Q: The target is a plasmid mobilization protein: MSVRLGDDEIAELRSAAELAGLRLSGYIAEAALAAARNTRPPMHDPLRDCLMEVLSAETQLRRVGGNLNQAVAALHATGTAPAWLEHALGATMRVVARVDETIDALGRHIDRADRRRQRDRRPPST

The starting minibinder is: MAERRRRRLLRRYLAIARRYYEELKRQLREAKKNSSDPEEQLLIDAVIRLADTLYEVAVETGPLSPAILIEVLTIFIKMLRLVRRRA

Predicted structure:
């Protein structure tokens, strides 16, 4: 299937695709589907970036936390710390530090959004 | 004697972390209820899941590594401040 577009129409769509972080063909497909579904077309969305970072951080934390829980359980059951307990503690602390960085990044996104809302609320000049 | 004081201090930090965690979840649920943006609602749910996992790690492993407990408490305080700014 093909679609005919003028040079200026292609340029507009290319700019929109770049803002959405999509290839031109992917943006066109997503935008057309959004129109058919009466939903918003793809856009660069800082909230979606934040969501993906938070979900990734949670997944990593659950993985290292589970490993650490197994080492702690072995310690409680035997009274002797398994040889890999110290490695599991270090890995857990590193992921917790990454979570801290993820929350800092989320805070920066919120701060940028607040500044935009304050700027948009300014009265028009004379 | 030193161990008794350290254990008492650990219990205090765990109690403080629990209070922040419970208040954080309460405010996150309130923020979700007041949100009309589905993507924001998904983010709030993801942050709640992250907080749950952080608390689980702090409770189960904090006695072995007070540094982990302190860092989790710091993160809860940051999260709570962010939620309050959005409210």
């Amino acid at each position: 299937m093909s679609v005919r577009l003028g040079d200026d129409e292609i340029a507009e769509l290319r700019s929109a695709a770049e803002l959405a972080g999509l290839r031109l063909s992917g943006y066109i497909a997503e935008a057309a589907l959004a129109a058919a579904r009466n939903t918003r077309p793809p856009m660069h969305d800082p909230l979606r970036d934040c969501l993906m970072e938070v979900l990734s951080a949670e997944t990593q934390l659950r993985r290292v936390g589970g490993n650490l829980n197994q080492a702690v359980a072995a310690l409680h059951a035997t009274g002797t710390a398994p040889a890999w307990l110290e490695h599991a503690l270090g890995a857990t602390m590193r992921v917790v530090a990454r979570v801290d960085e993820t929350i800092d990044a989320l805070g920066r996104h919120i701060d940028r959004a607040d500044r935009r809302r304050q700027r948009d609320r300014r009265p028009p000049s004379t | 004697m030193a161990e008794r004081r350290r254990r008492r201090l650990l219990r205090r930090y765990l109690a403080i972390a629990r209070r922040y965690y419970e208040e954080l979840k309460r405010q996150l649920r309130e923020a979700k209820k007041n949100s009309s943006d589905p993507e924001e609602q998904l983010l709030i749910d993801a942050v709640i899941r992250l907080a749950d996992t952080l608390y689980e790690v702090a409770v189960e492993t904090g006695p072995l590594s007070p540094a982990i407990l302190i860092e989790v408490l710091t993160i809860f305080i940051k999260m709570l401040r962010l939620v309050r700014r959005r409210a």

Where do they meet?

A: The binder's second and third helices lie along two target helices. There the target offers a hydrophobic strip, including Leu51, Val54, Leu61, Val99 and Ile110, bordered by acids such as Glu58, Asp100 and Asp104. All structures and binding outcomes here are computational estimates, not measurements.

Q: What does editing the binder with L54D+L64T+I68L do?

A: Leu54 rests against target Leu61 and Val99, Leu64 grazes target Leu89, and Ile68 meets target Thr92 and Met93. The variant is a large predicted loss, with no reliable pose. Burying aspartate in the hydrophobic strip is the likeliest cause.

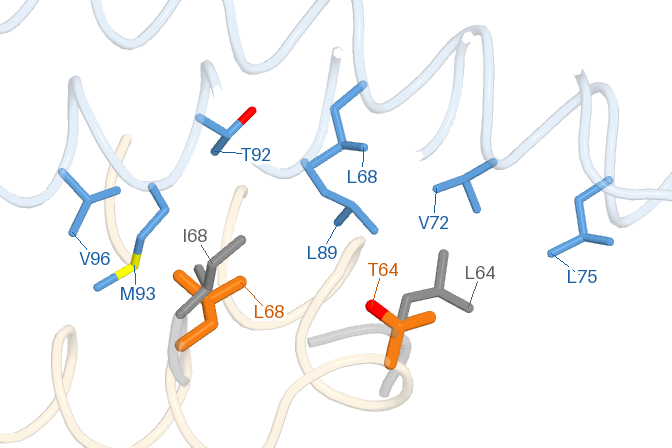
I68L+L64T is overlaid on the baseline pose near target Leu89, Thr92 and Met93, with old side chains gray, new ones orange and target residues blue. These views use one predicted model apiece and draw its polar contacts as dashes; the text goes by what most predictions agree on, which may be fewer bonds.

Q: And L42S+T53W+K78R?

A: Leu42 touches target Leu51, Thr53 hydrogen-bonds to target Glu58, and Lys78 pairs with target Asp100 and Asp104. A large loss is predicted, and the binder's placement becomes uncertain. Tryptophan may crowd the interface, while serine gives up hydrophobic surface.

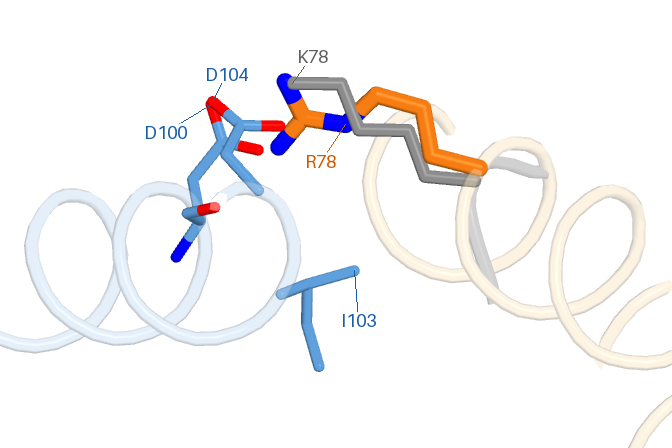
K78R is overlaid on the baseline pose beside target Asp100, Ile103 and Asp104.

Q: What about D37S+S65A+L82E?

A: Loop residues Asp37 and Ser65 only skim the target, whereas Leu82, in the third helix, nestles against target Leu106, Gly107 and Ile110. This brings a large predicted loss and no dependable complex, probably because glutamate is costly to bury in that nonpolar patch.

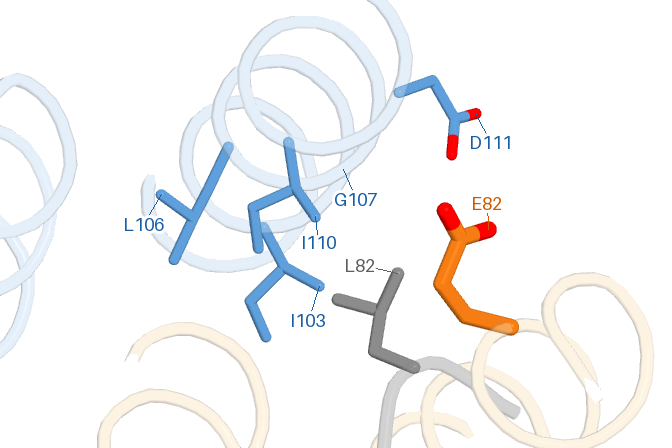
L82E is shown with target Leu106, Gly107 and Ile110.

Q: How does L42K+L43I+K78R fare?

A: Leu42 and Leu43 share target Leu51, with Leu43 also reaching target Cys50 and Val54; Lys78 bridges two target acids. The predicted loss is large. Arg78 keeps both salt bridges and Lys42 still meets Leu51, but Ile43 trades Val54 for target Leu47, and binder Leu54 leaves target Val99. Packing may suffer, though these shifts hardly explain the size of the drop.

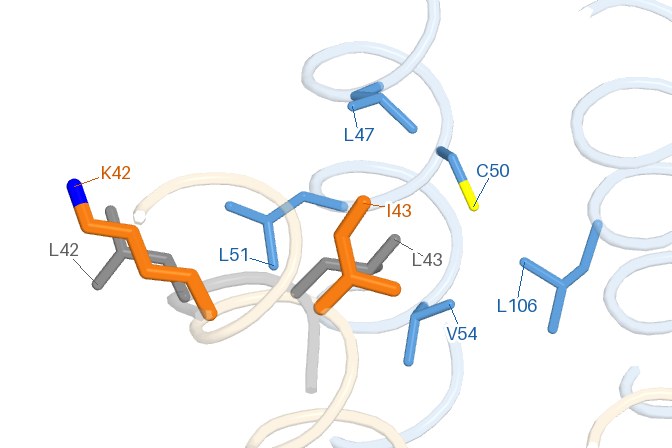
L43I+L42K appears beside target Leu47, Cys50, Leu51 and Val54.

Q: What happens with L54P+L64F+L82A?

A: Leu54 and Leu82 sit on the hydrophobic strip, and Leu64 brushes target Val72 and nearby leucines. The result is a large predicted loss without a trustworthy pose. Proline probably disrupts the second helix, and alanine covers less surface than leucine.

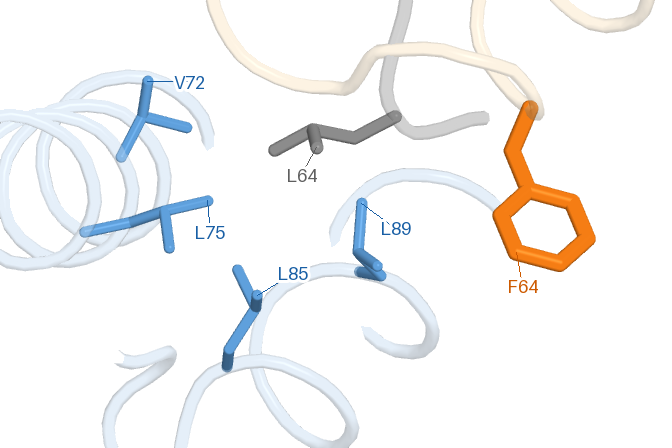
L64F is overlaid on the baseline pose among target Val72, Leu75, Leu85 and Leu89.

Q: And E60D+L80M+L82I?

A: Glu60 hydrogen-bonds to target Asn69, Leu80 has no lasting partner, and Leu82 reaches target Ile110. This variant is a predicted loss. The shorter Asp60 only grazes Asn69, Met80 stays clear, and Ile82 keeps target Leu106 and Gly107 but misses Ile110. Either lost contact could contribute.

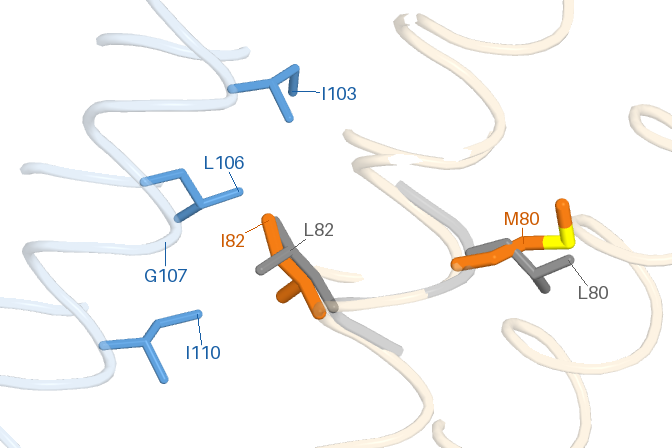
L82I+L80M is drawn with target Leu106, Gly107 and Ile110.

Q: What of R49E+L50I+L82Q?

A: Arg49 forms a salt bridge with target Glu58, Leu50 lies against target Val54, Glu58 and Val99, and Leu82 covers its nonpolar patch. A large predicted loss follows, with no clear placement. Glu49 would face a like charge and Gln82 is polar, so several edits may hurt.

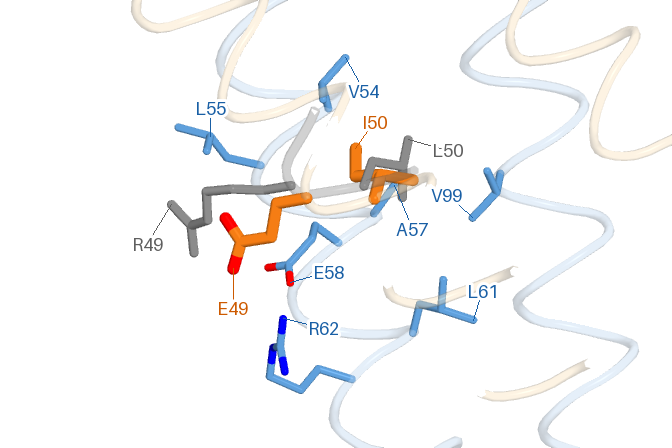
L50I+R49E is overlaid on the baseline pose near target Val54, Glu58 and Val99.

Q: And R49K+V57L+M79S?

A: Arg49, Val57 and Met79 contact target Glu58, Leu61 and Ile103, respectively. The prediction is a large loss, leaving the pose unresolved. Small, polar serine may leave Ile103 uncovered, though its effect isn't isolated.

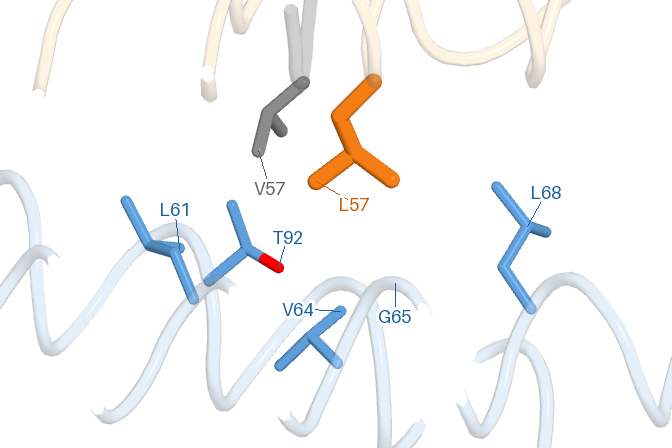
V57L is shown near target Leu61, Gly65 and Thr92.

Q: What does E40L+L42R+L50F do?

A: Glu40 skims target Leu47, Leu42 touches target Leu51, and Leu50 sits between the target helices at Val54 and Val99. It gives a large predicted loss and no reliable complex. Phenylalanine may be too bulky there, and arginine adds charge beside a hydrophobic partner.

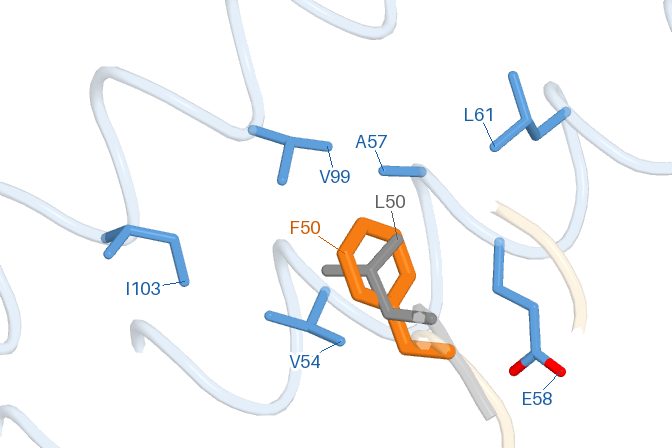
L50F appears among target Val54, Glu58, Leu61 and Val99.

Q: How about E39T+E60D+E71K?

A: Glu39 and Glu71 lie near like charges, target Asp45 and Asp100, while Glu60 bonds to target Asn69. This is a predicted gain and replaces the starting design as the baseline. Thr39 settles against target Leu47 and Arg48, and Lys71 forms a salt bridge with Asp100 while still touching target Met93 and Val96. Asp60 scarcely reaches Asn69, and binder Arg49 loses its salt bridge. Relief of charge repulsion plausibly outweighs both.

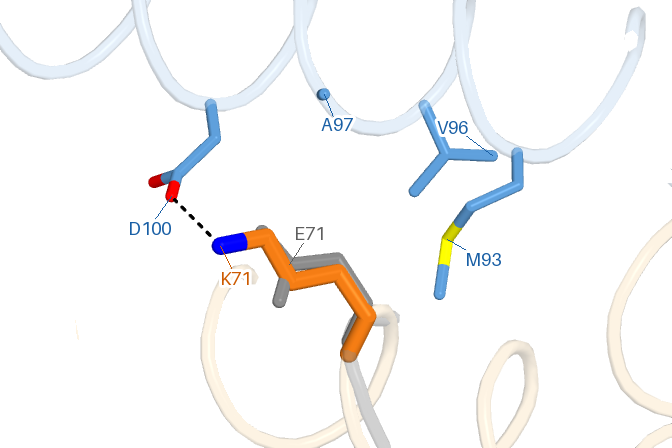
E71K is drawn beside target Met93, Val96 and Asp100.

Q: And V47L+A58G+R81H?

A: Val47 touches target Val54; Ala58 and Arg81 make no consistent contact. Predicted binding is essentially unchanged, so the baseline stays. Binder Leu47 additionally reaches target Leu106, but binder Leu43 and Leu50 each shed a contact, perhaps offsetting that.

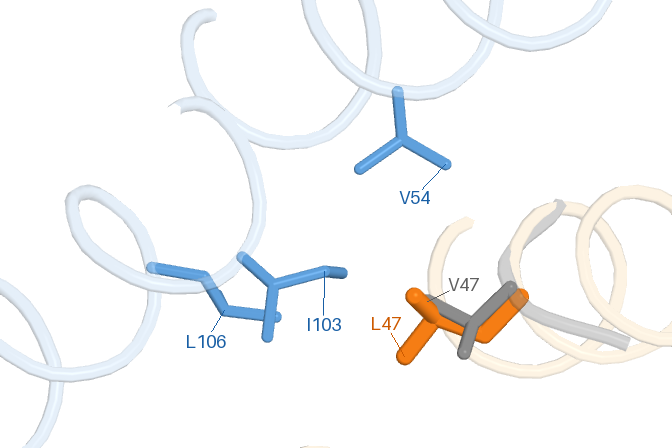
V47L is shown with target Val54, Ile103 and Leu106.

Q: What about V47L+V57I+T61A?

A: Val47, Val57 and Thr61, all in the second helix, meet target Val54, Leu61 and Leu68, respectively. A predicted gain makes this the new baseline. Binder Leu47 adds target Leu106, Ile57 adds target Gly65 and Thr92, and Ala61 makes only slight contact. Binder Arg49 regains its salt bridge, and Asp60 hydrogen-bonds to target Asn69. Since V47L also appeared in a neutral variant, fuller packing at 57 or extra room at 61 may make the difference.

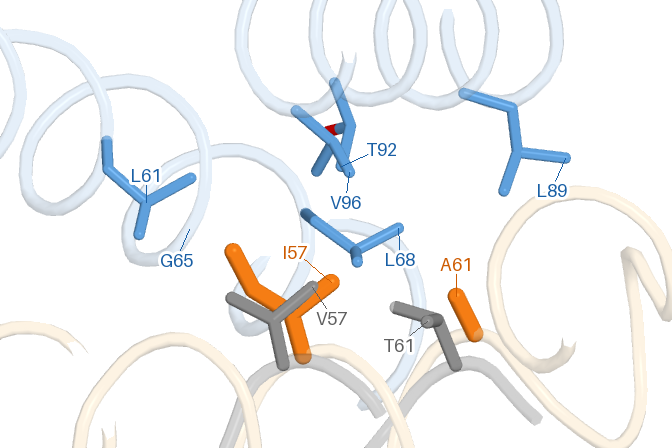
V57I+T61A appears near target Leu61, Gly65, Leu68 and Thr92.

Q: How does L50F+I57F+A67L compare?

A: Leu50 and Ile57 flank target Leu61, and Ala67 grazes target Met93. The predicted loss is large. Phe50 adds target Val54 and Ala57, Phe57 adds target Val96, and Leu67 rests on Met93, yet binder Leu47 loses target Leu106 and binder Asp60 loses target Leu68. The rings may wedge the helices out of position, so added contacts need not mean a better fit.

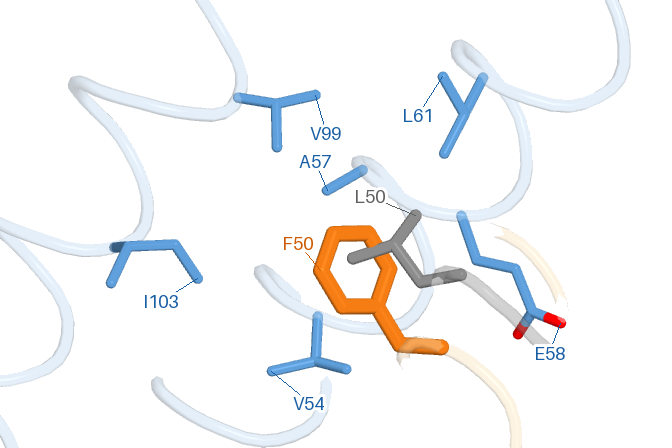
L50F is drawn with target Val54, Ala57, Glu58 and Val99.

Q: And L43D+L54M+R85K?

A: Leu43 covers target Leu51 and Val54, Leu54 meets target Leu61 and Val99, and Arg85 pairs with target Asp111. A loss is predicted. Asp43 gains a salt bridge to target Arg48 but leaves Val54, Met54 misses Val99, and Lys85 keeps its pairing. The new bridge apparently cannot repay the lost hydrophobic packing.

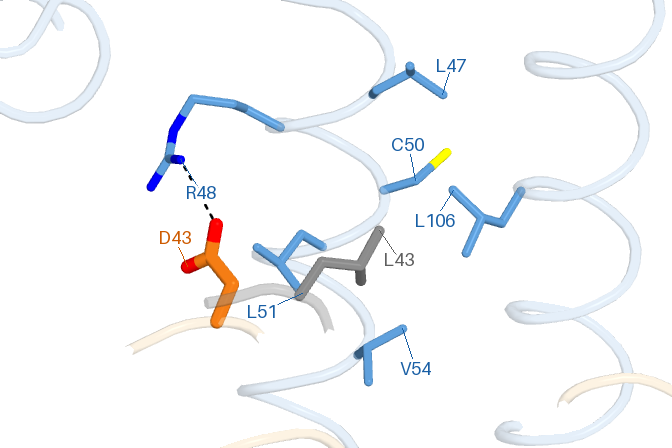
L43D is shown beside target Arg48, Leu51 and Val54.

Q: What comes of E40V+K71N+R85N?

A: Glu40 brushes target Leu47, while Lys71 and Arg85 pair with target Asp100 and Asp111. Predicted binding holds about level, and the baseline stands. Val40 remains peripheral, and both salt bridges vanish. They seem dispensable, suggesting that any benefit of E71K comes from removing the acid.

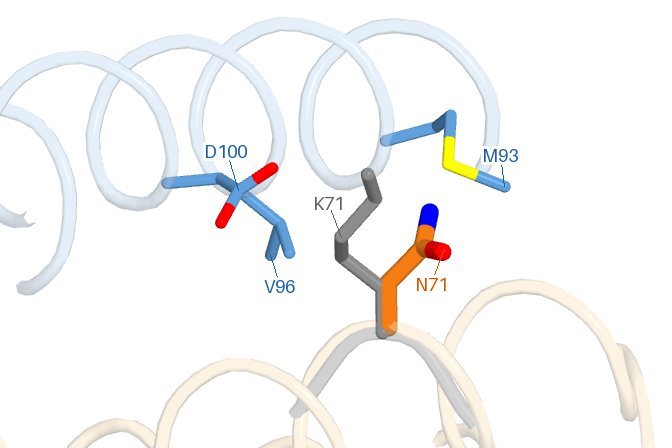
K71N appears with target Met93, Val96 and Asp100.

Q: And E40D+L43M+R86M?

A: Glu40 skims target Leu47, Leu43 covers target Leu51 and Val54, and Arg86 touches target Ile110 near the target's like-charged Arg117. There is no clear predicted change, so these edits aren't kept. Asp40 stays marginal, Met86 retains Ile110, and Met43 adds target Cys50 and Leu106 while binder Leu47 loses Val54. This looks like an even exchange of packing.

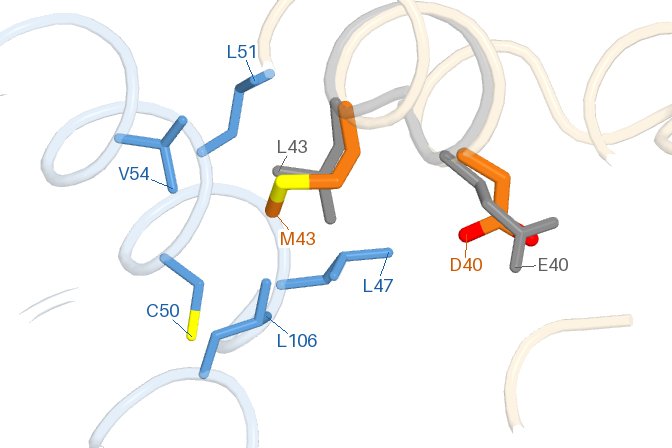
L43M+E40D is drawn near target Leu47, Cys50, Leu51 and Leu106.

Q: Which design is best overall?

A: The one carrying E39T+V47L+V57I+E60D+T61A+E71K, a predicted gain over the start with a confidently modelled interface: MAERRRRRLLRRYLAIARRYYEELKRQLREAKKNSSDPTEQLLIDALIRLADTLYEIAVDAGPLSPAILIKVLTIFIKMLRLVRRRA

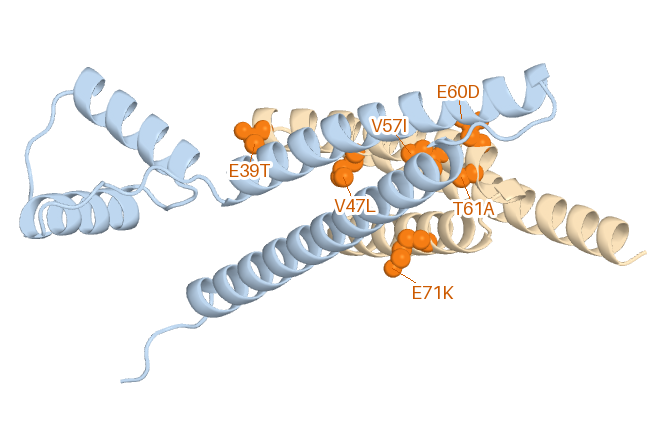
The whole final complex shows the target in pale blue and the binder in pale orange, with side chains that differ from the start as orange spheres.

Q: What does this target want from a binder?

A: The predictions favor medium-sized aliphatic side chains along the hydrophobic strip, although grouped edits make each position's role an inference. Binder Leu42, Leu43 and Leu47 cover the area around target Leu51 and Val54, while binder Leu50, Leu54 and Ile57 surround target Leu61. Binder Ile68, Ile75, Met79 and Leu82 follow the other target helix from Leu89 to Ile110.

At the rim, the predictions favor neutral or positive residues near target acids, as with binder Thr39 and Lys71. Binder Arg49 and Lys78 supply salt bridges too, though those at 71 and 85 appear optional. The things to avoid in the binder are charged or small polar residues at 42, 43, 54, 79 and 82, aromatic bulk at 50, 53 and 57, and proline within the second helix.